# Substitutions in a minibinder against a haloarchaeal FaeA-like protein

The surface this binder covered, on a FaeA-like protein from Halobacteria, consisted of an acidic loop running into proline and valine, a strand patch bearing a tryptophan, and a charged helix alongside. The 88-residue binder met it with its third and fourth helices.

Target: MAGRKETVSDSEILNFFAESDDPVLTTSEVADAFDFSNEGMRKRLYSLVDESALDYKKAGRSPVWWLTEAGRESLNEPEEPRDQS

Starting binder: MSEELEERIEEYLRRMIREIAKQGSEEEKMRVAEEAVREVERMIGRKLDEETFERLKKILRRGANFAGSDVLVELAVKKFMRILKEAQ

All structures and binding effects here were computed, not measured. Each mutant was built on the best design so far and compared with it.

## Isoleucine in place of Lys79

Binder Lys79, on helix 4, hydrogen-bonded to the backbone of target Ser20 and lay near the like charge of target Arg72. Once isoleucine was introduced, the predicted interaction persisted essentially unaltered, so lysine stayed. Isoleucine packed on target Asp21 and Pro23, perhaps just offsetting the lost hydrogen bond.

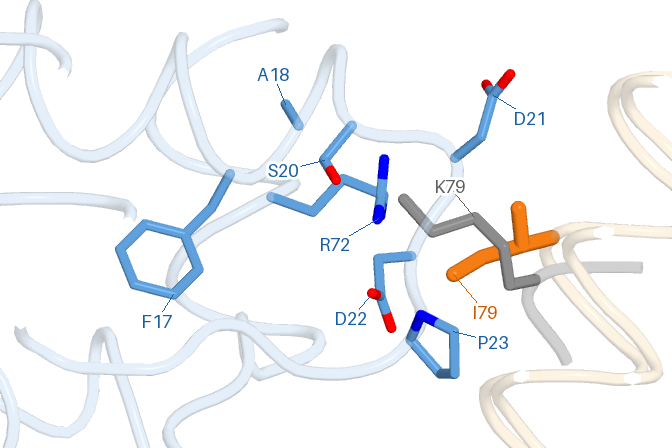
Isoleucine (new, orange) in place of Lys79 (old, gray), with target residues in blue, including Ser20, Asp21, Pro23 and Arg72. Throughout, dashed lines are the polar contacts of just the one model drawn; the text goes by what most predictions agree on, which may be fewer bonds.

## Valine in place of Arg82

Binder Arg82, further along helix 4, formed a salt bridge with target Glu69 and lay against target Arg72 despite their shared charge. Valine was predicted to disfavor binding and was dropped. No reliable pose emerged, but such a short, neutral side chain could hardly replace arginine's reach or charge.

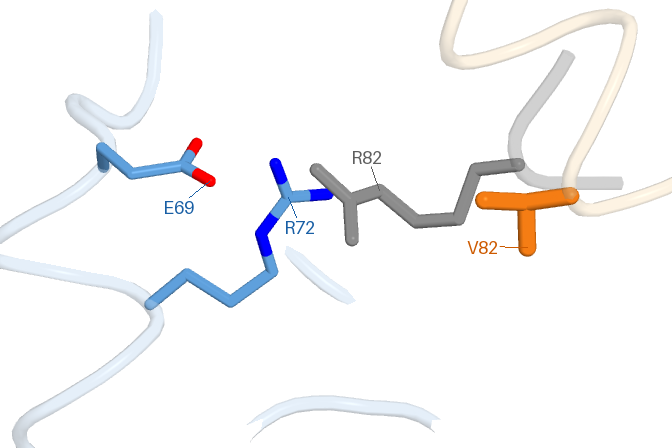
Valine in place of Arg82, near target Glu69 and Arg72.

## Glutamine in place of Arg62

On helix 3, binder Arg62 packed against target Asp22 and made a salt bridge with it. With glutamine, the binder appeared to bind less tightly in the model, so arginine remained. The mutant's placement was uncertain, though losing a positive charge beside the acidic loop was a likely cost.

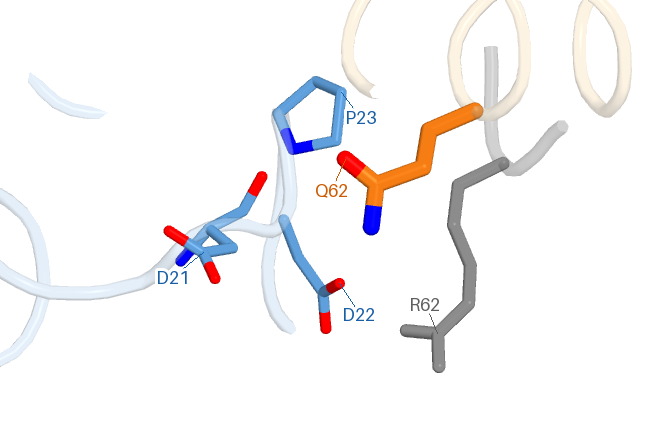
Glutamine in place of Arg62, beside target Asp21, Asp22 and Pro23.

## Histidine in place of Leu72

Binder Leu72, on helix 4, rested on the target's strand residues Lys57 and Trp66. The modelled interface with histidine was much less stable, and the mutant was discarded. It had no dependable pose, but a polar ring probably suited this hydrophobic contact poorly.

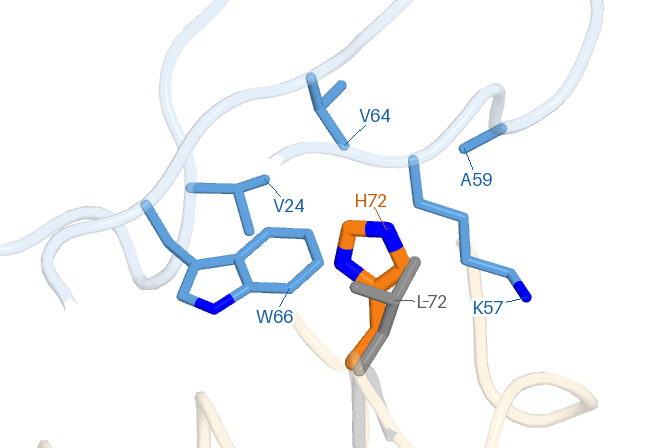
Histidine in place of Leu72, overlaid on the earlier design's pose, near target Lys57, Val64 and Trp66.

## Tyrosine in place of Leu75

A turn along, binder Leu75 also touched target Trp66. With tyrosine, the binder was predicted to bind far more loosely, and leucine stayed. The complex could not be modelled with confidence; a bulky, rigid ring may have crowded the tryptophan.

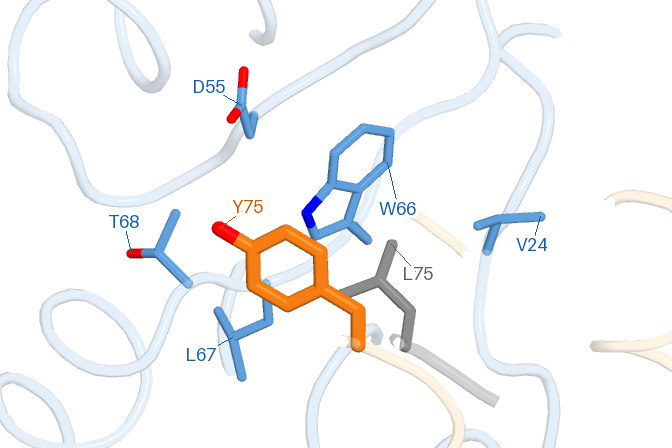
Tyrosine in place of Leu75, near target Val24, Trp66 and Leu67.

## Histidine in place of Arg82

Binder Arg82 still paired with target Glu69 and leaned on target Arg72. The histidine mutant underperformed the best design so far in predicted binding and was set aside. Its pose was unresolved, but histidine, shorter and mostly uncharged, presumably shared valine's shortcomings.

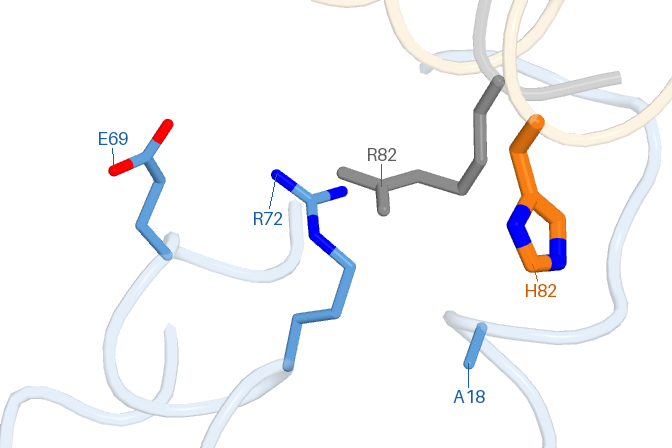
Histidine in place of Arg82, near target Glu69 and Arg72.

## Glutamine in place of Leu75

Binder Leu75 had target Trp66 as its packing partner. Once glutamine was introduced, the predicted interaction strengthened, and this became the best design so far. Glutamine packed on target Val24 and Trp66 and hydrogen-bonded to the latter. Binder Val71 also reached target Lys57, and binder Leu72 reached target Val64. A slender side chain with a polar tip apparently fitted where tyrosine had not.

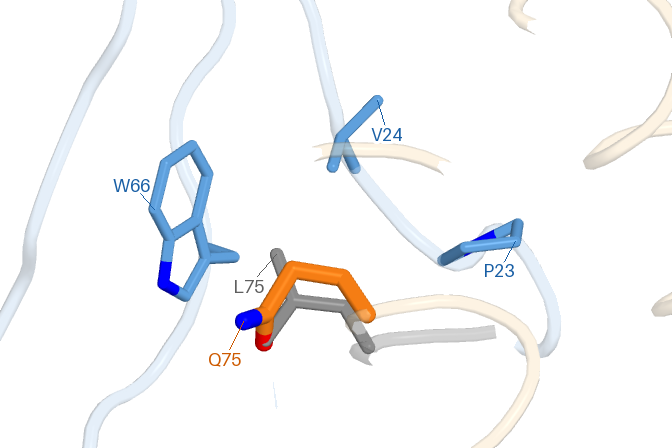
Glutamine in place of Leu75, with target Pro23, Val24 and Trp66.

## Alanine in place of Lys79

In the Gln75 design, binder Lys79 hydrogen-bonded to the target's Ser20 backbone, touched its Asp21 and remained near its Arg72. Alanine strongly favored predicted binding and was carried forward. It sat on target Pro23, while binder Ile83 gained contact with target Asp21. Isoleucine had also removed the positive charge without benefit, albeit before Gln75, so small size probably mattered, perhaps letting the helix settle against the loop.

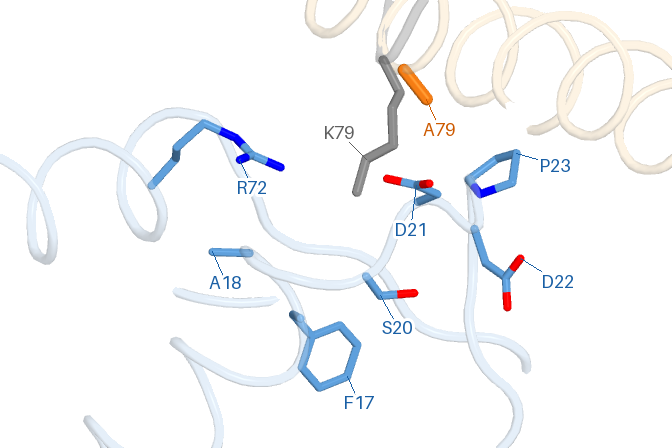
Alanine in place of Lys79, near target Ser20, Asp21, Pro23 and Arg72.

## Glutamate in place of Leu72

Binder Leu72 now lay against target Lys57, Val64 and Trp66. With glutamate, the binder appeared to bind far less tightly in the model, so leucine was retained. No trustworthy pose was found. Burying a carboxylate against valine and tryptophan likely cost more than pairing with the lysine could repay.

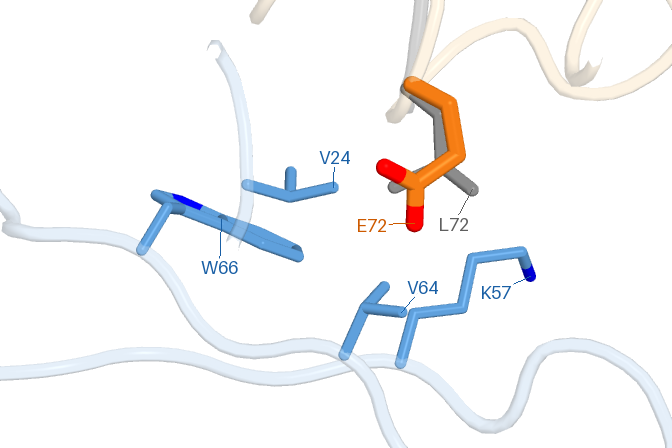
Glutamate in place of Leu72, overlaid on the earlier design's pose, near target Lys57, Val64 and Trp66.

## Tyrosine in place of Arg82

By now, binder Arg82 touched target Arg72 without bridging to target Glu69. The modelled interface with tyrosine was much less stable, and the substitution was rejected. The pose was uncertain, but the result suggested that arginine offered more than its earlier salt bridge.

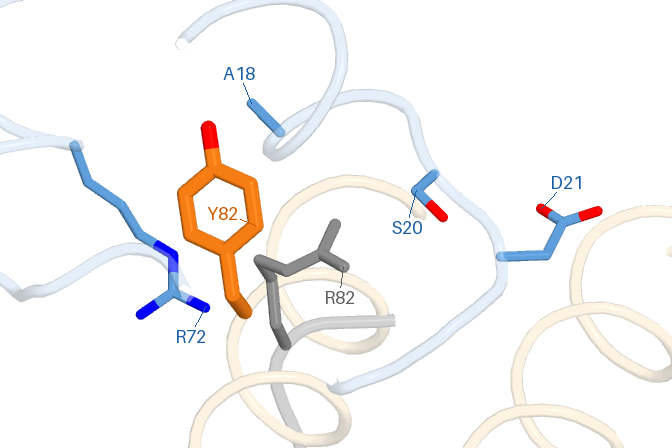
Tyrosine in place of Arg82, near target Ser20, Asp21 and Arg72.

## Leucine in place of Ile59

Binder Ile59, on helix 3, only grazed target Asp21 and Pro23. With leucine, the binder was predicted to bind more loosely, so isoleucine stayed. Leucine brushed only Asp21. Such faint contacts explained little, though altered branching might have disturbed the binder's own packing.

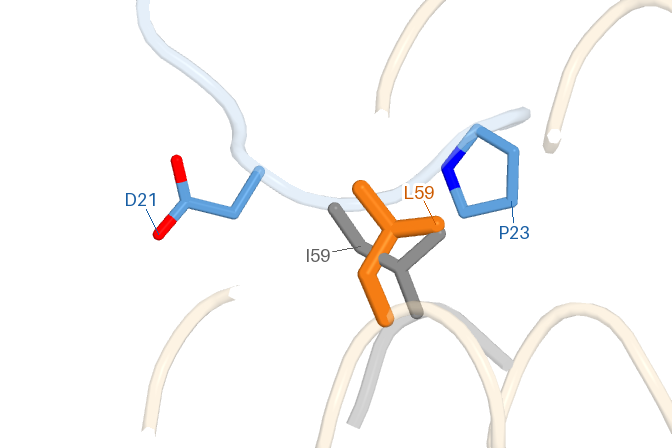
Leucine in place of Ile59, near target Asp21 and Pro23.

## Phenylalanine in place of Leu72

Binder Leu72 still packed on target Lys57, Val64 and Trp66. The phenylalanine mutant fell short of the best design so far in computed binding and was dropped. The ring kept those partners and added target Ala59, so extra contact did not guarantee a gain. Given the heavier losses with histidine and glutamate, the site seemed to need hydrophobicity first and leucine's shape second.

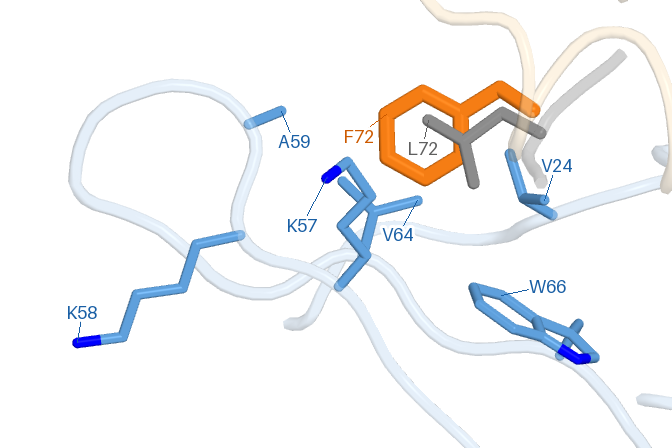
Phenylalanine in place of Leu72, with target Lys57, Ala59, Val64 and Trp66.

## Tryptophan in place of Ala76

Binder Ala76, on helix 4, touched target Pro23. Once tryptophan was introduced, the predicted interaction strengthened, making this the best design so far. The indole spread across target Asp22, Pro23 and Val24. Binder Leu72 gained target Val24 and binder Gln75 gained target Pro23, although binder Val71 lost target Lys57. The broad ring probably covered loop surface beyond alanine's reach.

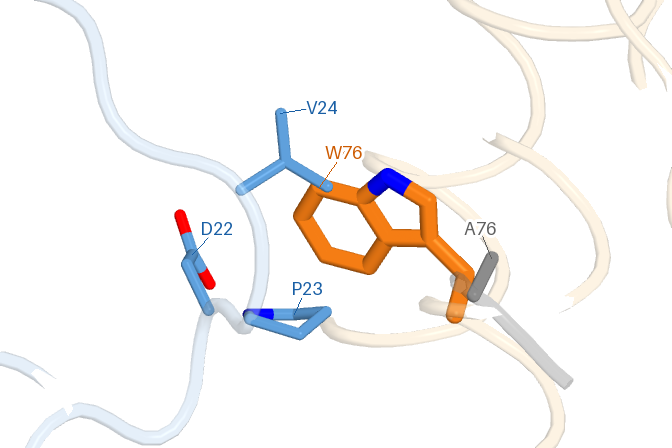
Tryptophan in place of Ala76, against target Asp22, Pro23 and Val24.

## Tryptophan in place of Phe66

Binder Phe66, on helix 3, rested on target Val24. Tryptophan was about neutral for predicted binding, so phenylalanine remained. The larger ring packed on target Ala59 and Val64 instead, seemingly trading one hydrophobic contact for an equivalent.

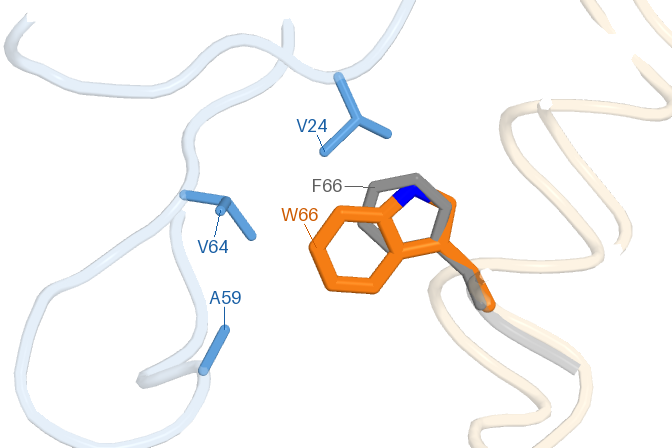
Tryptophan in place of Phe66, near target Val24, Ala59 and Val64.

## Tyrosine in place of Arg82, alongside Trp76

In the Trp76 design, binder Arg82 still lay against target Arg72. With tyrosine, the binder again appeared to bind far less tightly in the model, and arginine was kept. This time a pose was obtained, with tyrosine also touching that target arginine. The contacts did not explain the loss, especially as a like-charge pairing had been removed.

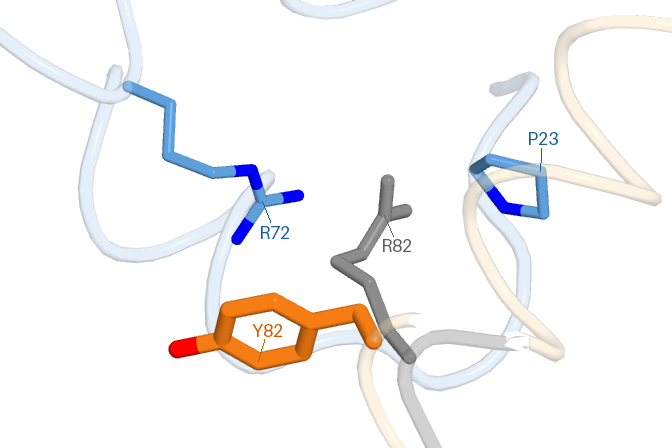
Tyrosine in place of Arg82, with target Pro23 and Arg72.

## Lysine in place of Glu10

Binder Glu10, on helix 1, had no persistent contact with the target. The modelled interface with lysine was about as stable as before, and glutamate stayed. Lysine made no lasting contact either, so the charge reversal was probably too remote to matter.

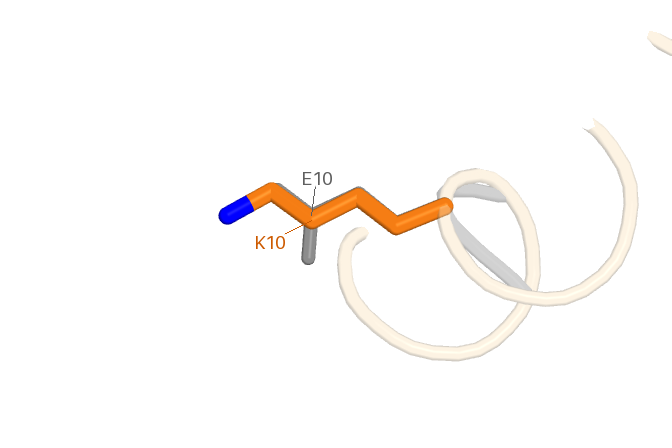
Lysine in place of Glu10, with no target residue close enough to be drawn.

## Leucine in place of Trp76

Binder Trp76 covered target Asp22, Pro23 and Val24. With leucine, the binder was predicted to bind far more loosely, so tryptophan was retained. Leucine touched only Pro23 and Val24, and binder Ile59, Leu72 and Gln75 each lost a contact with the loop. Binder Arg62 gained a hydrogen bond to the target's Val24 backbone and a salt bridge to its Glu29, and binder Phe66 reached target Ala59, but these did not compensate. Like alanine, leucine probably lacked the breadth to cover the loop.

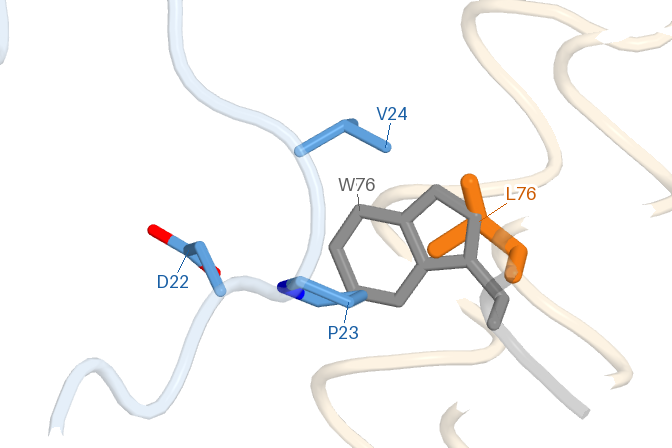
Leucine in place of Trp76, beside target Asp22, Pro23 and Val24.

## The resulting design

The best design overall carried glutamine in place of Leu75, tryptophan in place of Ala76 and alanine in place of Lys79. Its interface was modelled confidently, and its predicted binding was far better than the starting design's.

Final binder: MSEELEERIEEYLRRMIREIAKQGSEEEKMRVAEEAVREVERMIGRKLDEETFERLKKILRRGANFAGSDVLVEQWVKAFMRILKEAQ

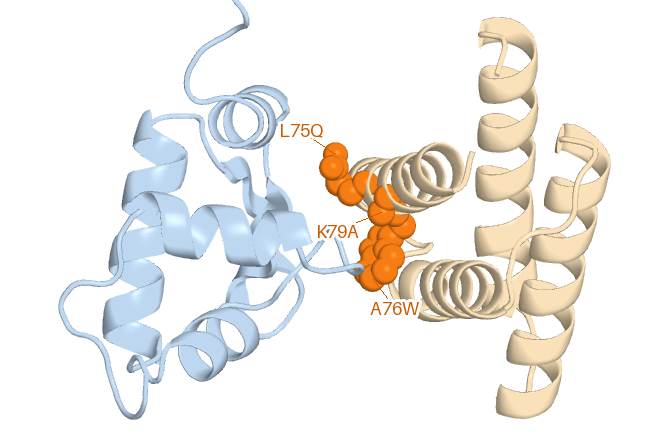
The whole final complex, with the target pale blue, the binder pale orange and side chains that differ from the start as orange spheres.

## What this target wants from a binder

The predictions favored close coverage of the target's Asp21 to Val24 loop, with a broad tryptophan at binder position 76 and a small alanine at 79. Against target Trp66 and its neighbors, they favored leucine at binder position 72 and glutamine at 75, whose hydrogen bond was no longer evident in the final model.

Binder Arg55 and Arg62 complemented target Asp21 and Asp22, though only Arg62 was tested. Binder position 66 accepted phenylalanine or tryptophan, and arginine beat every alternative tried at 82, for reasons that remained partly unclear.

In the binder, the predictions argued against polar, charged or aromatic residues at 72, tyrosine at 75, smaller side chains at 76, lysine at 79, loss of the charge at 62, and even the conservative exchange of isoleucine for leucine at 59.